Student: Which surface of the target does this nanobody cover? The target is the flagellar protein FliT from Methylophaga: MARNKLTQLQRAADLTSTMLQMAEAGQWSGLPEFQQQRSELLQQSFPLNPQDQTVDTRTIVEIMISENQQLEQLCRKAQKSLQTELSGLNQNRKAVAAYQSS
The starting nanobody is: EVQLQASGGGFVQPGGSLRLSCAASGAISSDGMMGWFRQAPGKEREFVSAISLDSSGRHYYADSVKGRFTISRDNSKNTVYLQMNSLRAEDTATYYCAWFNISSSSPLYFYWGQGTQVTVSS

Predicted complex (target, then binder):
Amino acid sequence: MARNKLTQLQRAADLTSTMLQMAEAGQWSGLPEFQQQRSELLQQSFPLNPQDQTVDTRTIVEIMISENQQLEQLCRKAQKSLQTELSGLNQNRKAVAAYQSS
Amino acid sequence: EVQLQASGGGFVQPGGSLRLSCAASGAISSDGMMGWFRQAPGKEREFVSAISLDSSGRHYYADSVKGRFTISRDNSKNTVYLQMNSLRAEDTATYYCAWFNISSSSPLYFYWGQGTQVTVSS
């Protein structure tokens, strides 16, 4: 029982690390599929019973949390950059429309 | 066999700083991590920080130390450092260096060094 949850957590940790590597490389297209696989593993693993709360499992969880925070930061930066570009395009569209309508 | 030597502990006032060192002797693989755990009296050993030994050199921190502690390594000496700033009374613990792996692609392992005492007291 504890071994099954440990293995599932290890696999979730591997997926989290892969997702972070993909985000750092700007490779966004595969992330939803990996996130779905990770979500399924975590749903099978949590909540941890007290007997499954070991140094091993806690360490895996701490590493995943840290990597997920880094992943979220990269996602927010990418979203912010895209929003800035789209706002610039909207200003250009508004300027062109104003000239054409006058 | 791998031996981990931790040093740099001591007594410090709240708000102070300490730098821990952990030197590994012997062959350690680059597919794992080196890091720091701590154990206060009457409490369970807990994760503090780690650094990946591969070329990525990723850093990891427990929430309780994020922004105050910085992990780094010197590959030429097989040595990992923990810079501990803005120390608090709750950071008082025995600090253990570890070499470990959590990937499913290889067997799970944790190798522990001897502890070094950190005491934060006014």
């Amino acid at each position: 029982m504890a071994r099954n949850k440990l293995t599932q957590l290890q696999r979730a940790a591997d997926l989290t690390s892969t997702m972070l590597q993909m985000a750092e490389a700007g490779q966004w297209s595969g992330l939803p599929e990996f996130q779905q696989q990770r979500s399924e593993l975590l749903q099978q693993s949590f909540p941890l019973n007290p007997q499954d709360q070991t140094v091993d499992t806690r360490t895996i969880v701490e590493i995943m949390i840290s990597e997920n925070q880094q992943l979220e930061q990269l996602c927010r930066k990418a979203q912010k950059s895209l929003q800035t570009e789209l706002s610039g395009l909207n200003q250009n569209r508004k300027a062109v429309a104003a000239y054409q309508s006058s | 066999e791998v031996q981990l030597q931790a040093s740099g502990g001591g007594f410090v006032q709240p708000g102070g700083s300490l730098r821990l060192s952990c030197a590994a002797s012997g062959a350690i693989s680059s597919d794992g991590m080196m890091g720091w755990f701590r154990q206060a009296p009457g409490k369970e050993r807990e994760f503090v920080s780690a650094i990946s030994l591969d070329s990525s050199g990723r850093h990891y921190y427990a929430d309780s130390v994020k922004g105050r502690f910085t992990i780094s390594r010197d590959n030429s000496k097989n040595t990992v450092y923990l810079q501990m700033n803005s120390l608090r009374a709750e950071d008082t613990a025995t600090y253990y260096c570890a070499w470990f792996n959590i990937s499913s692609s290889s067997p799970l392992y944790f190798y522990w060094g001897q502890g070094t005492q950190v005491t934060v007291s006014s």

Tutor: It covers a helical surface spanning roughly target Leu6 to Glu24 and Val55 to Gln70. Numbering is sequential along each chain, with no antibody scheme. Every structure and binding effect here comes from prediction, not from laboratory measurement.

Student: What does L108W do? Binder Leu108, in CDR3, only grazes target Leu6, Gln10 and Asp56.

Tutor: The design scores below the start and has no reliable placement on the target. Tryptophan may be too bulky for that space.

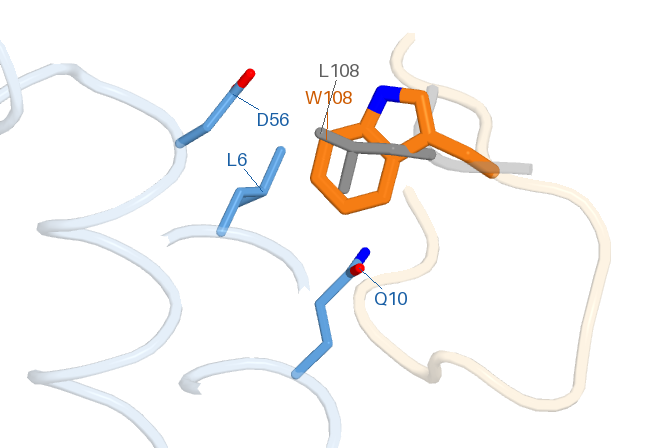
L108W beside target Leu6, Gln10 and Asp56, with the old side chain gray, the new one orange and the target's residues blue. The close-ups each come from a single predicted structure, whose polar contacts are dashed; the discussion ignores those that don't recur across predictions.

Student: And S104P? This CDR3 serine rests against target Gln10 and hydrogen-bonds to Asp14 through both backbone and side chain.

Tutor: Computed binding goes down sharply, and no dependable pose emerges. Proline has neither a hydroxyl nor a backbone NH, so it probably cannot hold the aspartate.

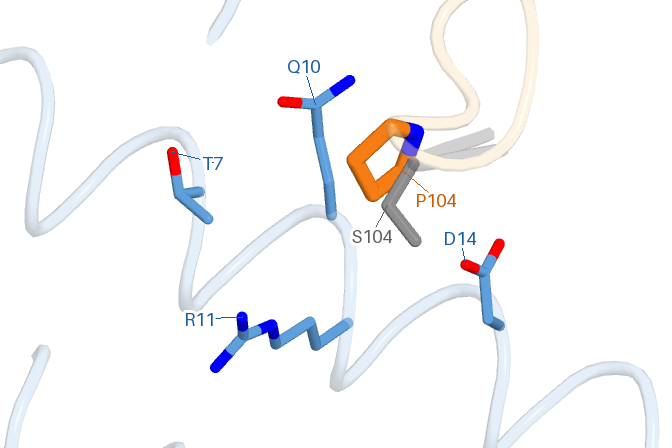
S104P with target Gln10, Arg11 and Asp14.

Student: What about I102L? Ile102, also in CDR3, lies against target Ile60 and Ile63, and its backbone hydrogen-bonds to Gln10.

Tutor: It scores far below the start, with an uncertain binding position. Both residues are hydrophobic and equal in size, so isoleucine's branch near the backbone may matter for the fit.

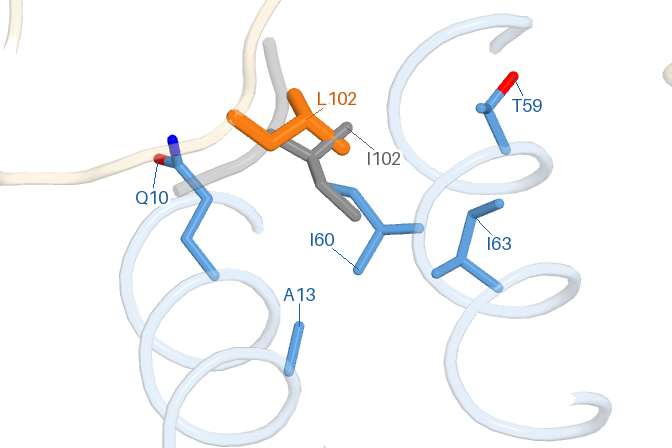
I102L with target Gln10, Ile60 and Ile63.

Student: How does F110N fare? The CDR3 phenylalanine covers target Asp56 and Thr59.

Tutor: The swap is predicted to destabilize the complex severely, leaving no trustworthy arrangement. A small polar amide probably cannot replace the ring's broad surface.

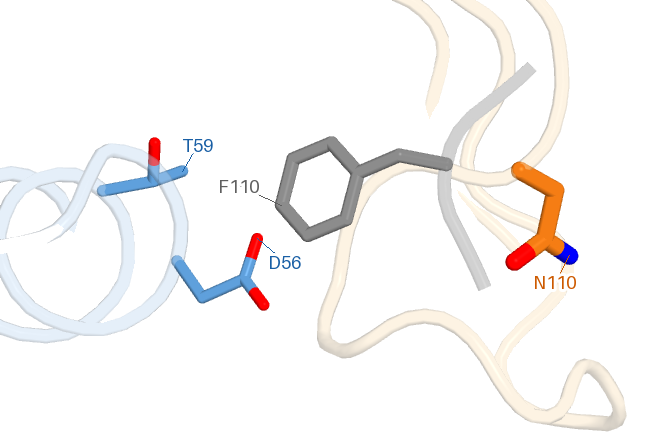
F110N with target Asp56 and Thr59.

Student: Suppose F100P comes with F110L. Both CDR3 rings touch target Thr59, and Phe110 also meets Asp56.

Tutor: Computed binding drops steeply, and the nanobody finds no convincing position. Losing both rings may uncover Thr59, and proline may distort the loop, but the effects cannot be separated.

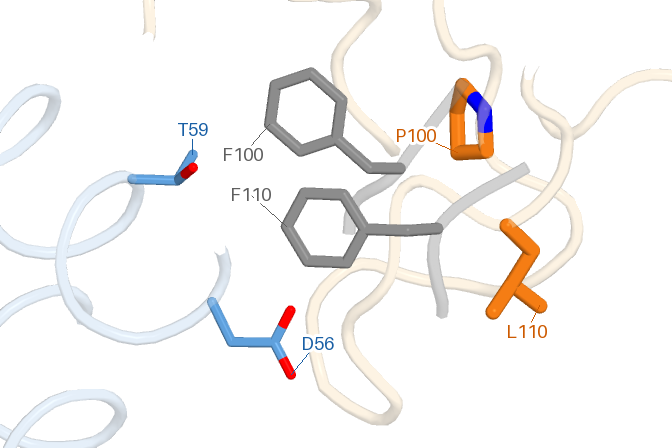
F100P and F110L with target Asp56 and Thr59.

Student: What if F110L is paired with M33V? Besides Phe110 on Asp56 and Thr59, that alters CDR1's Met33, which touches target Ile63.

Tutor: This design scores far below the start, again without a reliable pose. Both side chains shrink, which could leave gaps. F110L is common to both pairs but never appears alone, so its share is unknown.

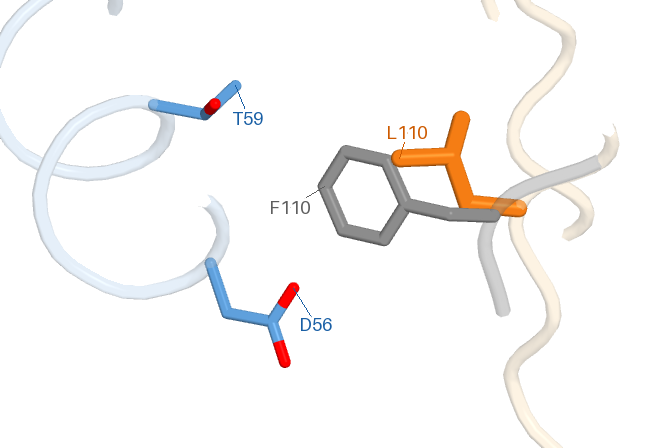
F110L with target Asp56 and Thr59.

Student: What does S104Y do to the serine that meets target Gln10 and bonds to Asp14?

Tutor: Computed binding falls a long way, with no settled placement. Tyrosine keeps a hydroxyl, but probably holds it too far out to copy serine's bond.

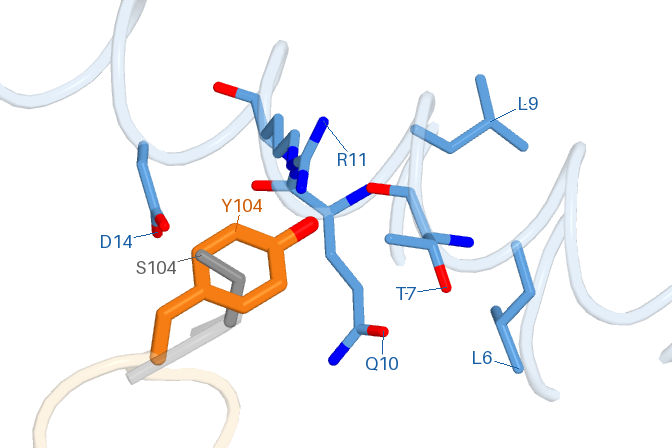
S104Y with target Thr7, Gln10, Arg11 and Asp14.

Student: And S104W, at that same contact with Gln10 and Asp14?

Tutor: It is predicted to destabilize the complex greatly, and its pose is likewise uncertain. Proline, tyrosine and tryptophan together suggest that this position needs a small hydrogen-bond donor.

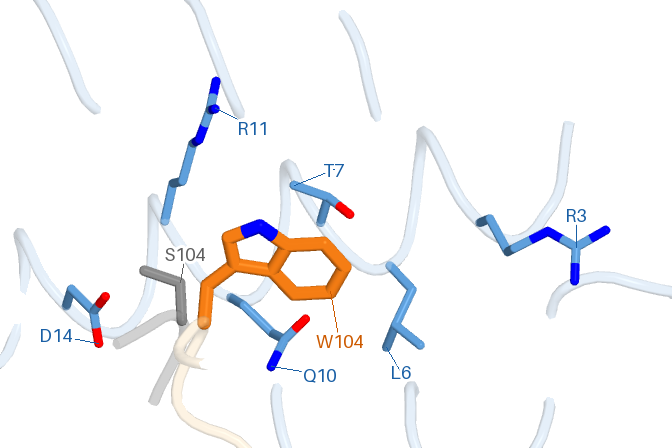
S104W with target Thr7, Gln10, Arg11 and Asp14.

Student: What about S52K? Ser52, in CDR2, has no lasting contact with the target.

Tutor: It scores above the start and becomes the working design. Lys52 brushes target Ser17, and binder Phe100 gains contact with Ile63. Lysine's reach may help seat the nanobody, though so light a touch explains little.

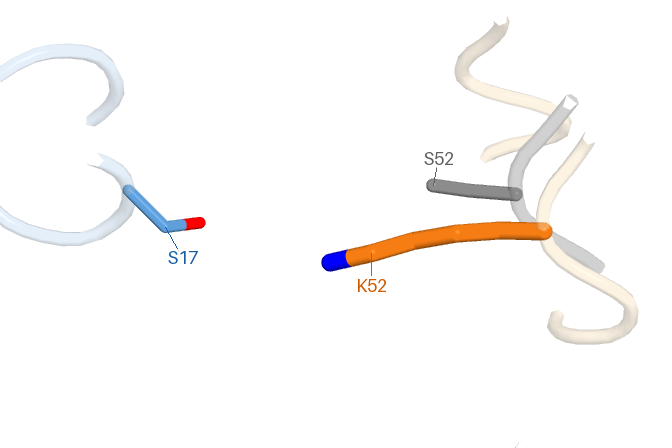
S52K with target Ser17.

Student: With Lys52 in place, how does S106I do? This CDR3 serine makes no consistent target contact either.

Tutor: Computed binding goes down heavily against the working design, and no credible pose remains. Contacts do not explain this; perhaps a branched, hydrophobic residue upsets the loop's shape.

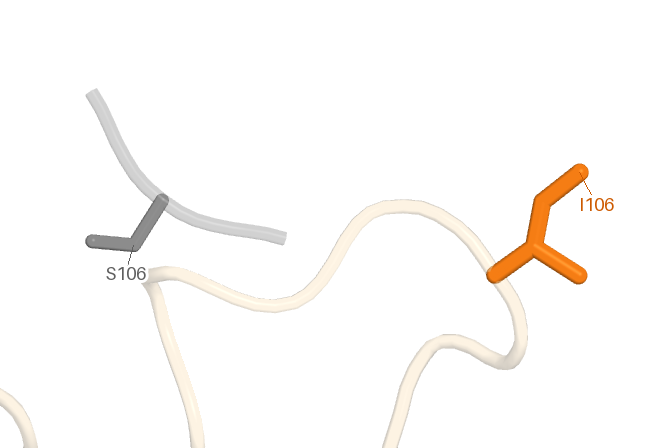
S106I, with no target residue close enough to draw.

Student: What about R58L with I102V? Binder Arg58, in CDR2, touches target Leu20 and forms a salt bridge with Glu24. Ile102 meets Ile60 and Ile63, with its backbone bond to Gln10.

Tutor: The pair scores below the working design. Leu58 contacts Leu20 and Gln21 but cannot form the salt bridge. Val102 keeps both isoleucine contacts while losing the Gln10 bond. Binder Lys52 gains a hydrogen bond to Ser17, yet the polar losses probably outweigh it; either swap could be responsible.

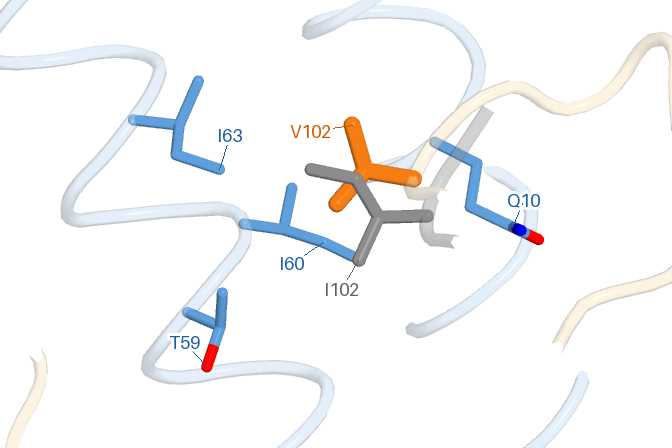
I102V with target Gln10, Ile60 and Ile63.

Student: And D31S with M33H, in CDR1? Asp31 has no regular target contact, while Met33 lies against target Ile63.

Tutor: Together they are predicted to stabilize the complex, so both enter the working design. Ser31 stays off the target, and His33 keeps the Ile63 contact. Binder Lys52 now hydrogen-bonds to Ser17, and Ser103's backbone to Gln10. In the framework, Phe47 leaves target Ile63 and Asp63 loses its bond to target Gln69. The loops may sit better, but neither swap can be credited alone.

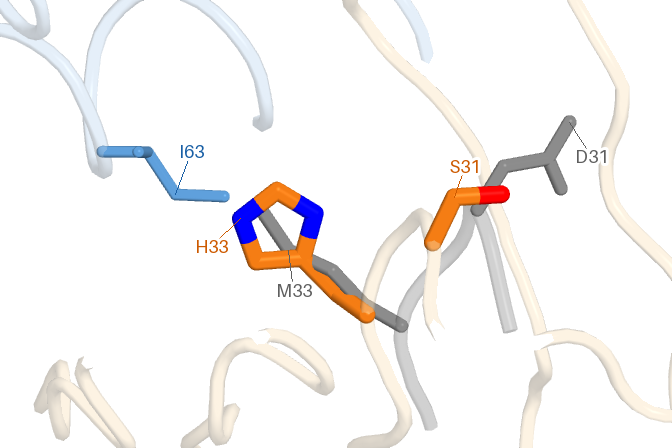
D31S and M33H with target Ile63.

Student: What happens with Y109R? Tyr109 is in CDR3, without a persistent target contact.

Tutor: Computed binding goes up, and this becomes the working design. Arg109 makes no steady contact itself, but binder Ser106 gains a backbone hydrogen bond to Gln10, Leu108 reaches Ile60, and Phe47 meets Thr59. The benefit is probably indirect, through how CDR3 settles.

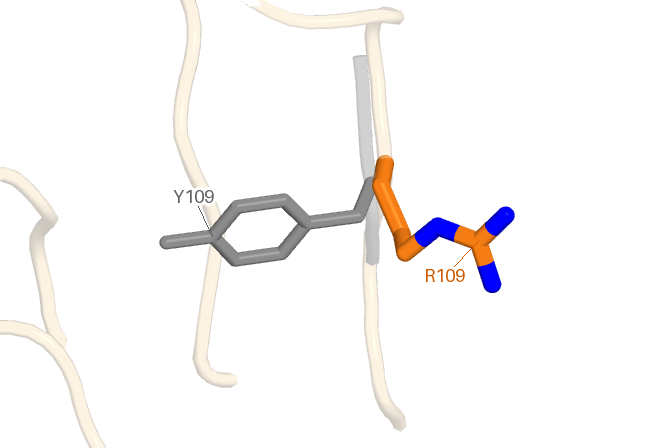
Y109R, with no target residue close enough to draw.

Student: How about F100H, changing the CDR3 ring that rests on target Thr59?

Tutor: It scores far below the working design. His100 only skims Thr59 and Ile63, and framework Trp112 loses target Val55. The smaller, more polar ring seems to fill this largely nonpolar patch poorly.

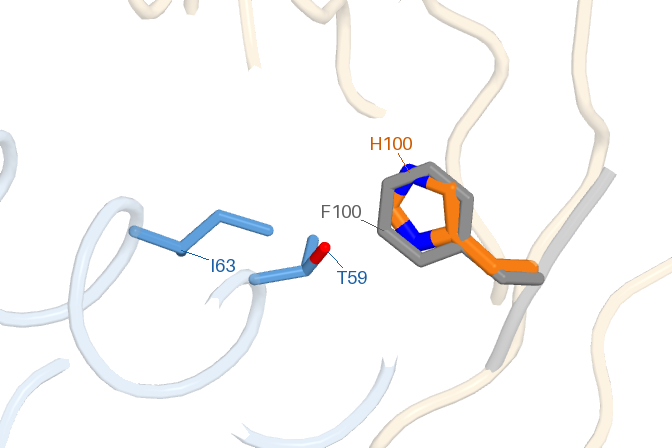
F100H with target Thr59 and Ile63.

Student: And S106Q, now that Ser106 bonds to target Gln10 through its backbone?

Tutor: Computed binding is essentially unchanged, so the working design keeps serine. Gln106 makes the same bond, which needs no particular side chain. Given isoleucine's result in an earlier design, a polar residue may suit this position.

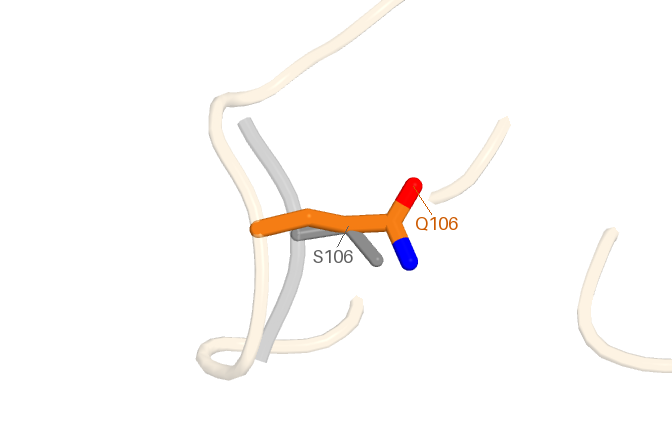
S106Q, with no target residue close enough to draw.

Student: What about L108D with F110N? Binder Leu108 now contacts target Leu6, Asp56 and Ile60, and Phe110 covers Asp56 and Thr59.

Tutor: The pair is predicted to destabilize the complex and is not kept. Asp108 just brushes Leu6. Asn110 hydrogen-bonds to Asp56 and binder Ser103 to Asp14, but the backbones of Ile102, Ser103 and Ser106 all release Gln10. The new bonds apparently cannot repay those losses and the missing hydrophobic cover, and Asp108 may also repel Asp56.

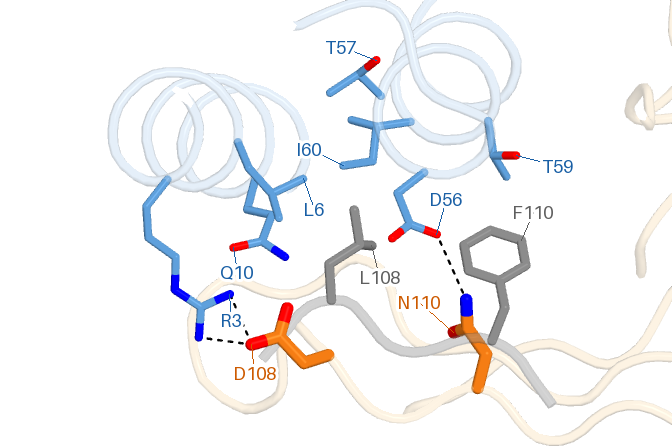
L108D and F110N with target Leu6, Gln10, Asp56, Thr59 and Ile60.

Student: Which design is best overall?

Tutor: The one carrying D31S, M33H, S52K and Y109R. It scores far above the start, with moderate confidence in its predicted interface. Its sequence is: EVQLQASGGGFVQPGGSLRLSCAASGAISSSGHMGWFRQAPGKEREFVSAIKLDSSGRHYYADSVKGRFTISRDNSKNTVYLQMNSLRAEDTATYYCAWFNISSSSPLRFYWGQGTQVTVSS

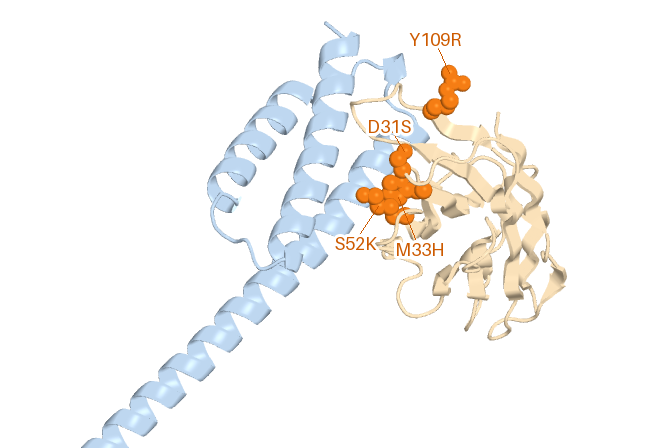
The whole final complex, with the target pale blue, the binder pale orange and the side chains that differ from the start as orange spheres.

Student: So what does this target want from a binder?

Tutor: The predictions favor hydrophobic cover over target Thr59, Ile60 and Ile63, from binder Phe100, Ile102, Leu108 and Phe110. They also favor a small donor, Ser104, facing Asp14, and a CDR3 backbone that bonds to Gln10.

Around that core, binder Arg58 pairs with target Glu24. The framework adds Glu44 against target Arg58, Tyr60 against Glu67, Lys66 against Gln69, and aromatic contacts from Phe37, Phe47 and Trp112, though no swap tests those.

The predicted gains come at the margins, with lysine at binder position 52, arginine at 109, and Ser31 with His33. The predictions argue against proline or large rings at 104, leucine at 102, isoleucine at 106, tryptophan at 108, and smaller or more polar replacements for the phenylalanines at 100 and 110.